Scientist: The target is a DUF503 domain-containing protein from Anaerolineaceae: MHIGILTFQLKLGDSHSLKSKRSQIKPFVNHMHKKFNISISEIDLLEVWDRSVIGCVIVGNEKRFLDSSLKKIYNYMQSTFLDIEFFDEKFEIW

The starting minibinder is: VSFLDYDEPPSPEDRRRYLAQARKADRINRLIRDFARRHGMSFEAARRSPEARAAIARILRED

Predicted complex (target, then binder):
Amino acid sequence: MHIGILTFQLKLGDSHSLKSKRSQIKPFVNHMHKKFNISISEIDLLEVWDRSVIGCVIVGNEKRFLDSSLKKIYNYMQSTFLDIEFFDEKFEIW
Amino acid sequence: VSFLDYDEPPSPEDRRRYLAQARKADRINRLIRDFARRHGMSFEAARRSPEARAAIARILRED
Repeated sequence: MHIGILTFQLKLGDSHSLKSKRSQIKPFVNHMHKKFNISISEIDLLEVWDRSVIGCVIVGNEKRFLDSSLKKIYNYMQSTFLDIEFFDEKFEIW
Repeated sequence: VSFLDYDEPPSPEDRRRYLAQARKADRINRLIRDFARRHGMSFEAARRSPEARAAIARILRED
């Protein structure tokens, strides 16, 4: 059994407080968790008003499936959340 | 809407397996985050730590 890890940064174009960031991050994380049954959470830049680092973890039996799944997940979020800028993505399979 | 679901709908057995895998993924993500916080290091450094990797391996062996 293997794990897949996707980390990336996001930027919110018009967020001027931690409250504003959290009100936008929570629905995004909840949507992705519900949609794909994946573990997804904020992992860094917790005190930054308009940026965050997000970590995703998946588990499965085949490395190729995990790699393709993470890429599909990343493409989905880019095409679904058009007012969020996603960048600095890193994919790892163990 | 169902981008990953587009390829094929899961069987009842596959659905149970995917949910169990999702729970393991959540435990691993929390383990890494908690380890990082306790030791004042990044998520990346935490997941490379021998202690964290050993705990992750233990979770992966559970059925």

How does it sit?

Colleague: Every structure and binding effect here is computed, not measured. The binder's first helix lies across the target's strands, around S39, S41 and V57. Its second and third helices meet target W94, and its opening loop reaches target F36.

Scientist: The first mutant is Q21R+D26M+N29G+R47A. Binder Q21 touches target V59, D26 and N29 hydrogen-bond to target S39, and R47 meets target E92 and W94. What happens?

Colleague: It ranks far lower, with no reliable placement. Removing both hydrogen-bond partners of S39 and the salt bridge to E92 probably costs too much.

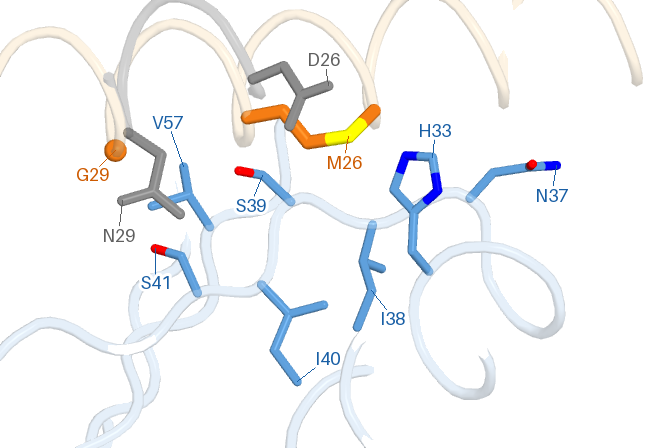
D26M+N29G overlaid on the earlier pose near target S39 and V57, with old side chains gray, new ones orange and target residues blue. Each close-up shows one of several predicted models, with close polar atoms joined by dashes; the discussion ignores those that don't recur across predictions.

Scientist: And D7W+L19N+N29S+E44Y? D7 has no lasting contact, L19 grazes target N37, N29 meets target S39 and V57, and E44 sits near the similarly charged target E92.

Colleague: The predicted effect is strongly negative. W7 reaches target K35 and F36, N19 hydrogen-bonds to N37, and Y44 to target T7. But S29 loses S39, and binder I28 leaves V57, so peripheral gains may not offset a looser center.

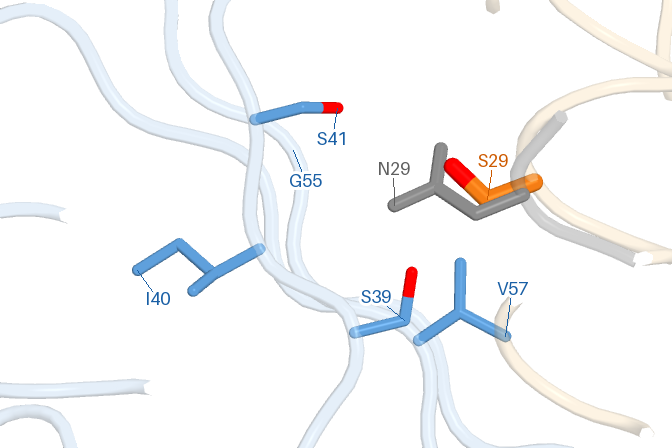
N29S beside target S39, S41 and V57.

Scientist: What about A22L+D26S+R33Q+F43L? A22 touches target N37, D26 and R33 hydrogen-bond to target S39 and S41, and F43 rests on target T7 and I43.

Colleague: It is far inferior by the score, and its docking is uncertain. Three side chains shorten, perhaps falling short of the strands.

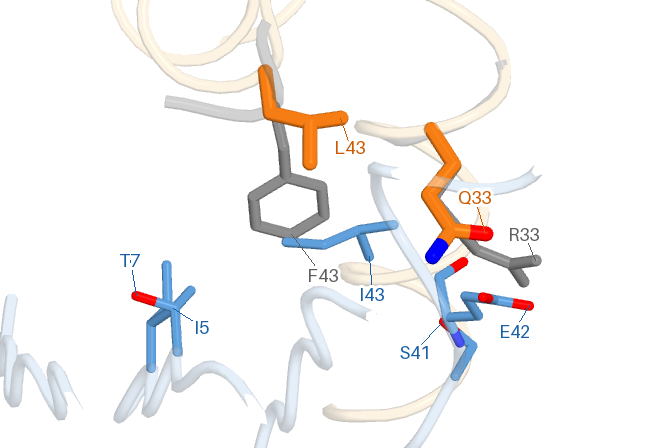
R33Q+F43L overlaid on the earlier pose near target T7, S41 and I43.

Scientist: Take I56N alone, where the isoleucine leans against target W94.

Colleague: That ranks much lower, without a dependable pose. A polar amide is probably a poor substitute for hydrocarbon against the tryptophan ring.

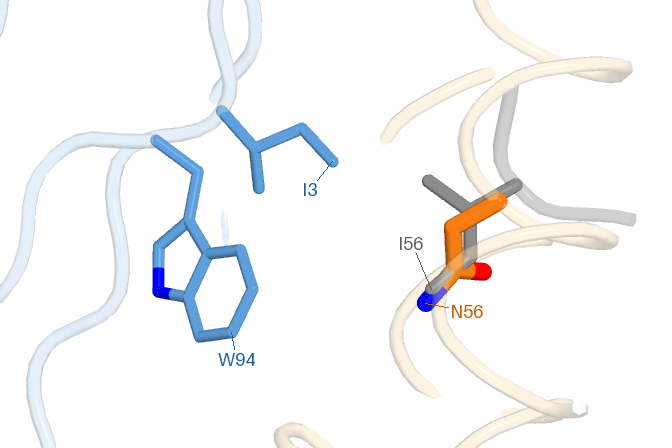
I56N beside target I3 and W94.

Scientist: Next is F3M+Q21E+A22Q+A25L. F3 brushes target K35, Q21 touches target V59, A22 target N37, and A25 target V57 and I58.

Colleague: The predicted effect is heavily negative, and no clear pose emerges. Larger residues at 22 and 25 could push the helix off the target.

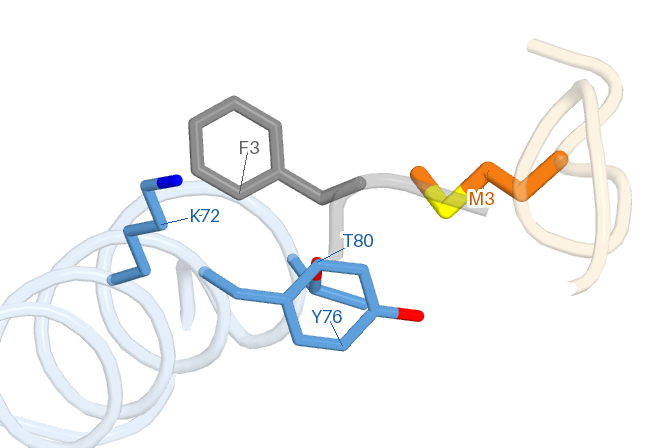
F3M overlaid on the earlier pose near target K72, Y76 and T80.

Scientist: How does N29M fare? The asparagine hydrogen-bonds to target S39 and touches V57.

Colleague: It ranks higher and becomes the running best. M29 spreads over target S39, I40, S41, G55, C56 and V57, while binder R47 gains target I5. A flexible, nonpolar chain filling this space apparently outweighs the lost hydrogen bond.

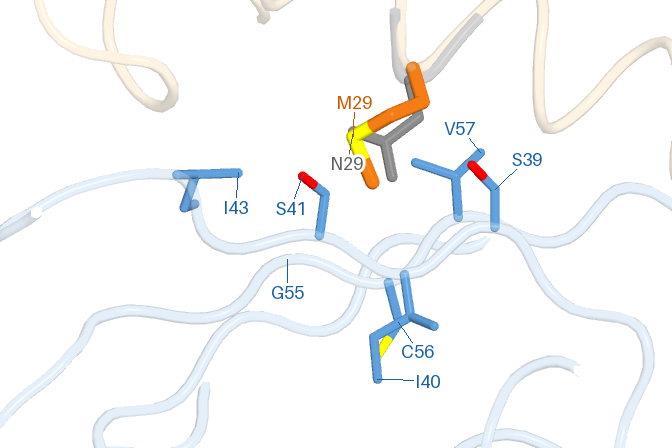
N29M among target S39, I40, S41, G55, C56 and V57.

Scientist: On that background, A22D+D26S+R33Q+E44D? A22 and E44 now only skim target N37 and T7, while D26 and R33 hydrogen-bond to target S39 and S41.

Colleague: The score makes it inferior. D22 touches N37, Q33 bonds to S41 and the backbone of target E42, and D44 forms a salt bridge with target K90. However, S26 hardly reaches S39, a plausible cause, and binder L4 loses target K72.

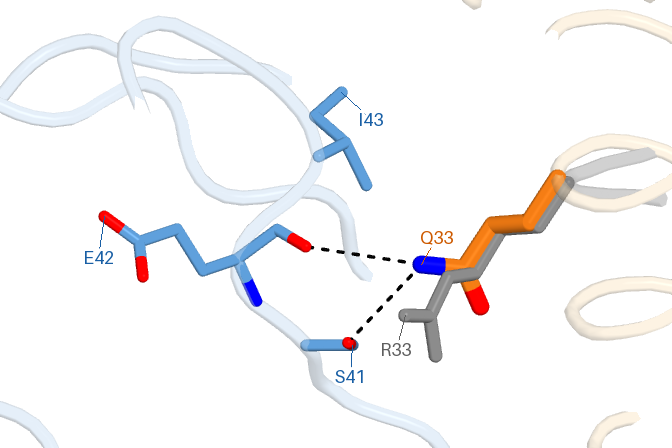
R33Q beside target S41, E42 and I43.

Scientist: Consider R17N+Q21I+A25Y+F43M. R17 grazes target N61, Q21 touches target V59, A25 target V57 and I58, and F43 target T7 and I43.

Colleague: It ranks far below the running best, with no trustworthy pose. As with leucine earlier, position 25 may lack room, though neither mutation appears alone.

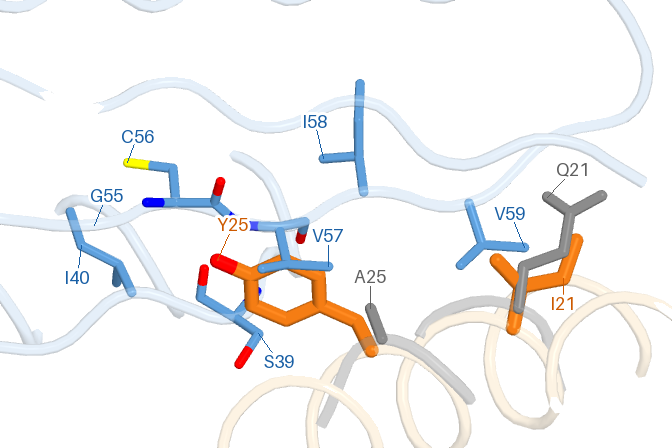
A25Y+Q21I overlaid on the earlier pose near target V57, I58 and V59.

Scientist: And L4E+D26Q+F43V+R53T? L4 nestles among target F36, S69, K72 and I73, D26 bonds to target S39, F43 covers target T7 and I43, and R53 lies on target W94.

Colleague: The predicted effect is sharply negative, leaving the placement unresolved. A charge enters a largely nonpolar patch while two large side chains shrink, and either could hurt.

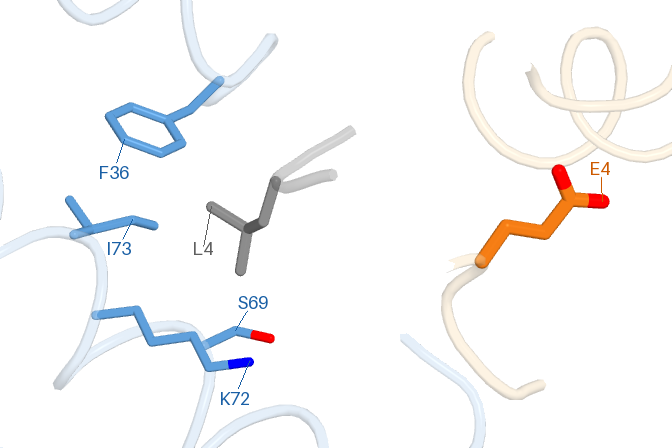
L4E overlaid on the earlier pose near target F36, S69, K72 and I73.

Scientist: What of D26E+R33F+R53L+I56W? D26 and R33 hydrogen-bond to target S39 and S41, while R53 and I56 share target W94.

Colleague: This mutant is much inferior by the score. E26 keeps its bond, L53 and W56 retain W94, and W56 adds target I3. But F33 trades the S41 bond for contact with target I43, and binder L4 loses target F36 and K72. The added bulk may shift the binder.

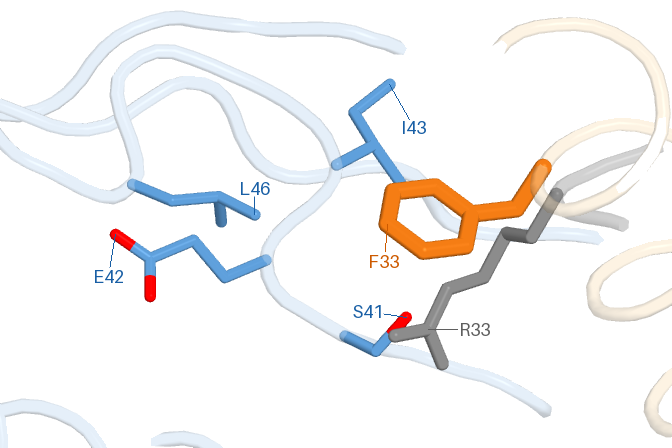
R33F beside target S41, E42 and I43.

Scientist: Then V1Y+F3H+R47Y+I56N. V1 touches target F65, F3 brushes target K35 and F36, R47 meets target I5, E92 and W94, and I56 meets W94.

Colleague: The ranking is essentially unchanged, so the running best stays. Y1, H3 and N56 make little contact, while Y47 rests on I5, E92 and W94 without the salt bridge. Since I56N was damaging earlier, its cost seems to depend on context; M29 or Y47 may compensate.

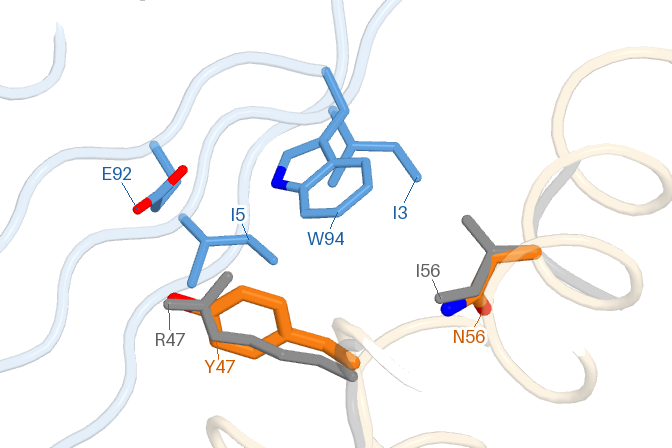
R47Y+I56N near target I3, I5, E92 and W94.

Scientist: How about S2V+R17N+D26L+R33T? S2 touches target F65, R17 skims target N61, and D26 and R33 bond to target S39 and S41.

Colleague: It ranks much lower and finds no convincing pose. Leucine's side chain cannot hydrogen-bond, and threonine is probably too short, so both serines may lose their partners.

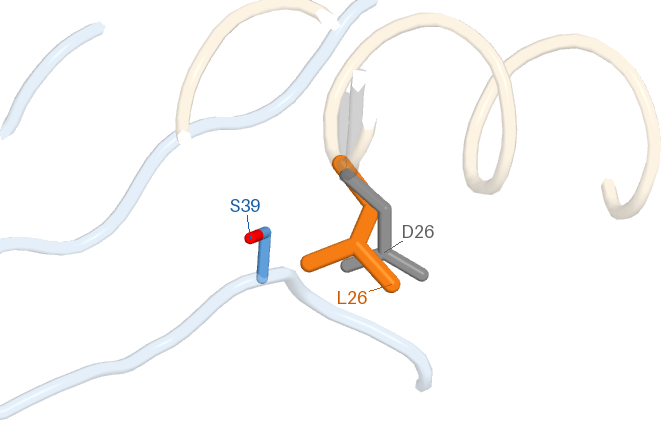
D26L overlaid on the earlier pose beside target S39.

Scientist: And Y6P, where the tyrosine only brushes target K34 and K35?

Colleague: The predicted effect is about neutral, and it is not kept. P6 makes no lasting contact, and binder L4 loses target K72, suggesting that neither this contact nor the tyrosine matters much.

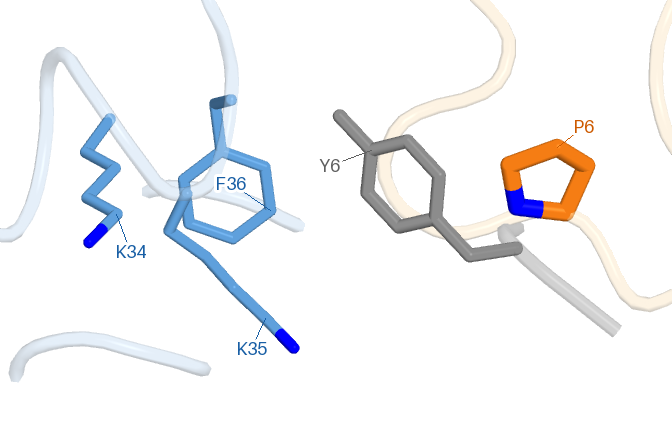
Y6P near target K34, K35 and F36.

Scientist: Take L4A+Q21L+M29W+R53Y. L4 sits by target F36 and I73, Q21 on target V59, M29 between target S39 and V57, and R53 on target W94.

Colleague: By the score it is far inferior, with no reliable docking. Rigid tryptophan may not fit where methionine does, and alanine gives up most of leucine's surface.

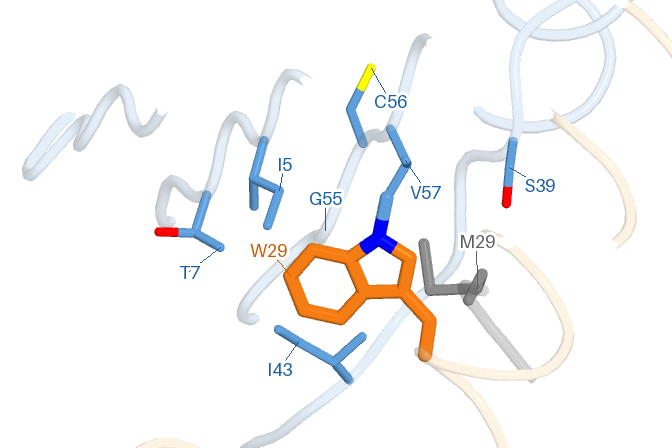
M29W near target S39, G55, C56 and V57.

Scientist: What about L4I+D26M+M29S+F43K? L4 touches target F36 and I73, D26 bonds to target S39, M29 spans the strands, and F43 covers target T7 and I43.

Colleague: The predicted effect is strongly negative, and the pose is uncertain. Serine probably leaves methionine's space empty, while M26 gives up the aspartate's hydrogen bond.

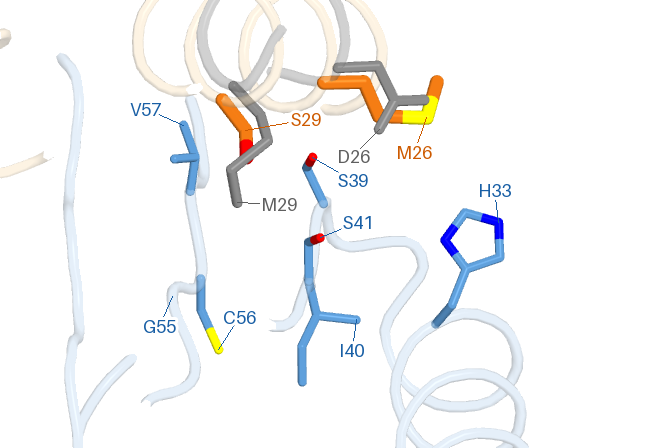
M29S+D26M overlaid on the earlier pose near target S39, S41 and V57.

Scientist: And D7E+L19D+Q21N+D63Q? D7 and D63 have no persistent contacts, L19 grazes target N37, and Q21 touches target V59.

Colleague: It is superior by the score and becomes the running best. D19 hydrogen-bonds to N37, N21 keeps V59, and E7 and Q63 stay free, though binder L4 loses target K72 and M29 loses target S41. The new bond may help, but no mutation is isolated, and N19 made a similar bond in a much lower-ranked mutant.

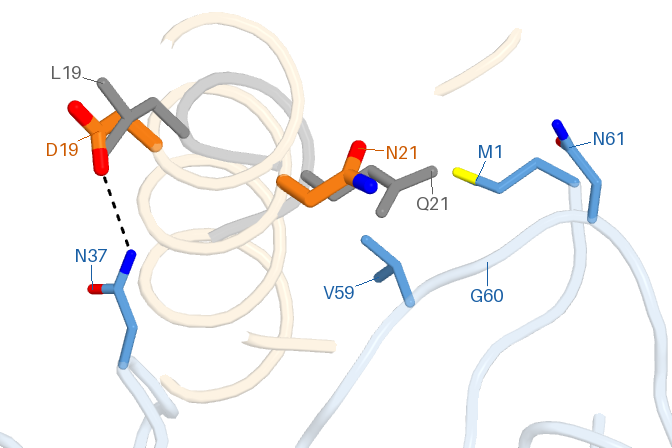
Q21N+L19D near target N37 and V59.

Scientist: Which design is best overall?

Colleague: That one, carrying D7E+L19D+Q21N+N29M+D63Q. It ranks far higher than the start, with a confidently predicted interface: VSFLDYEEPPSPEDRRRYDANARKADRIMRLIRDFARRHGMSFEAARRSPEARAAIARILREQ

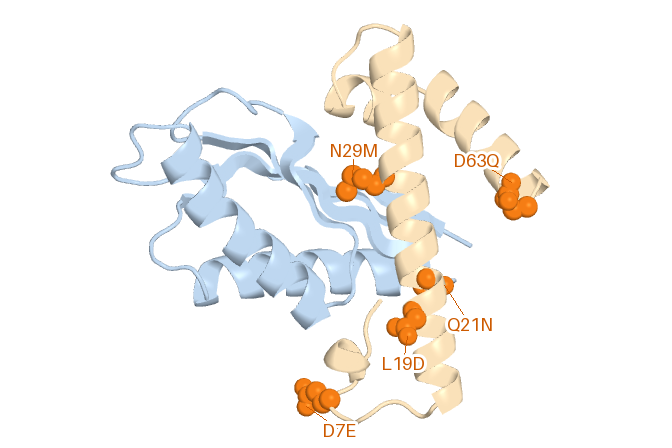
The final complex, with the target pale blue, the binder pale orange and side chains that differ from the start as orange spheres.

Scientist: So what does this target want from a binder?

Colleague: The predictions most clearly favor methionine at binder position 29, filling the space between target S39 and V57. Around it, they favor a small A25 against target V57, with D26 and R33 hydrogen-bonding to target S39 and S41. Aromatic F43 covers target T7 and I43, and D19 offers target N37 a polar partner. These preferences are less certain, because those positions only change in combinations.

Target W94 appears to want nonpolar surface, supplied by binder I32, I56 and the long R53 side chain, while binder R47 pairs with target E92. The predictions argue against bulk at 25, tiny residues or tryptophan at 29, a polar residue at 56 without compensation, and giving up the central hydrogen bonds of D26 and R33 for contacts at the edge.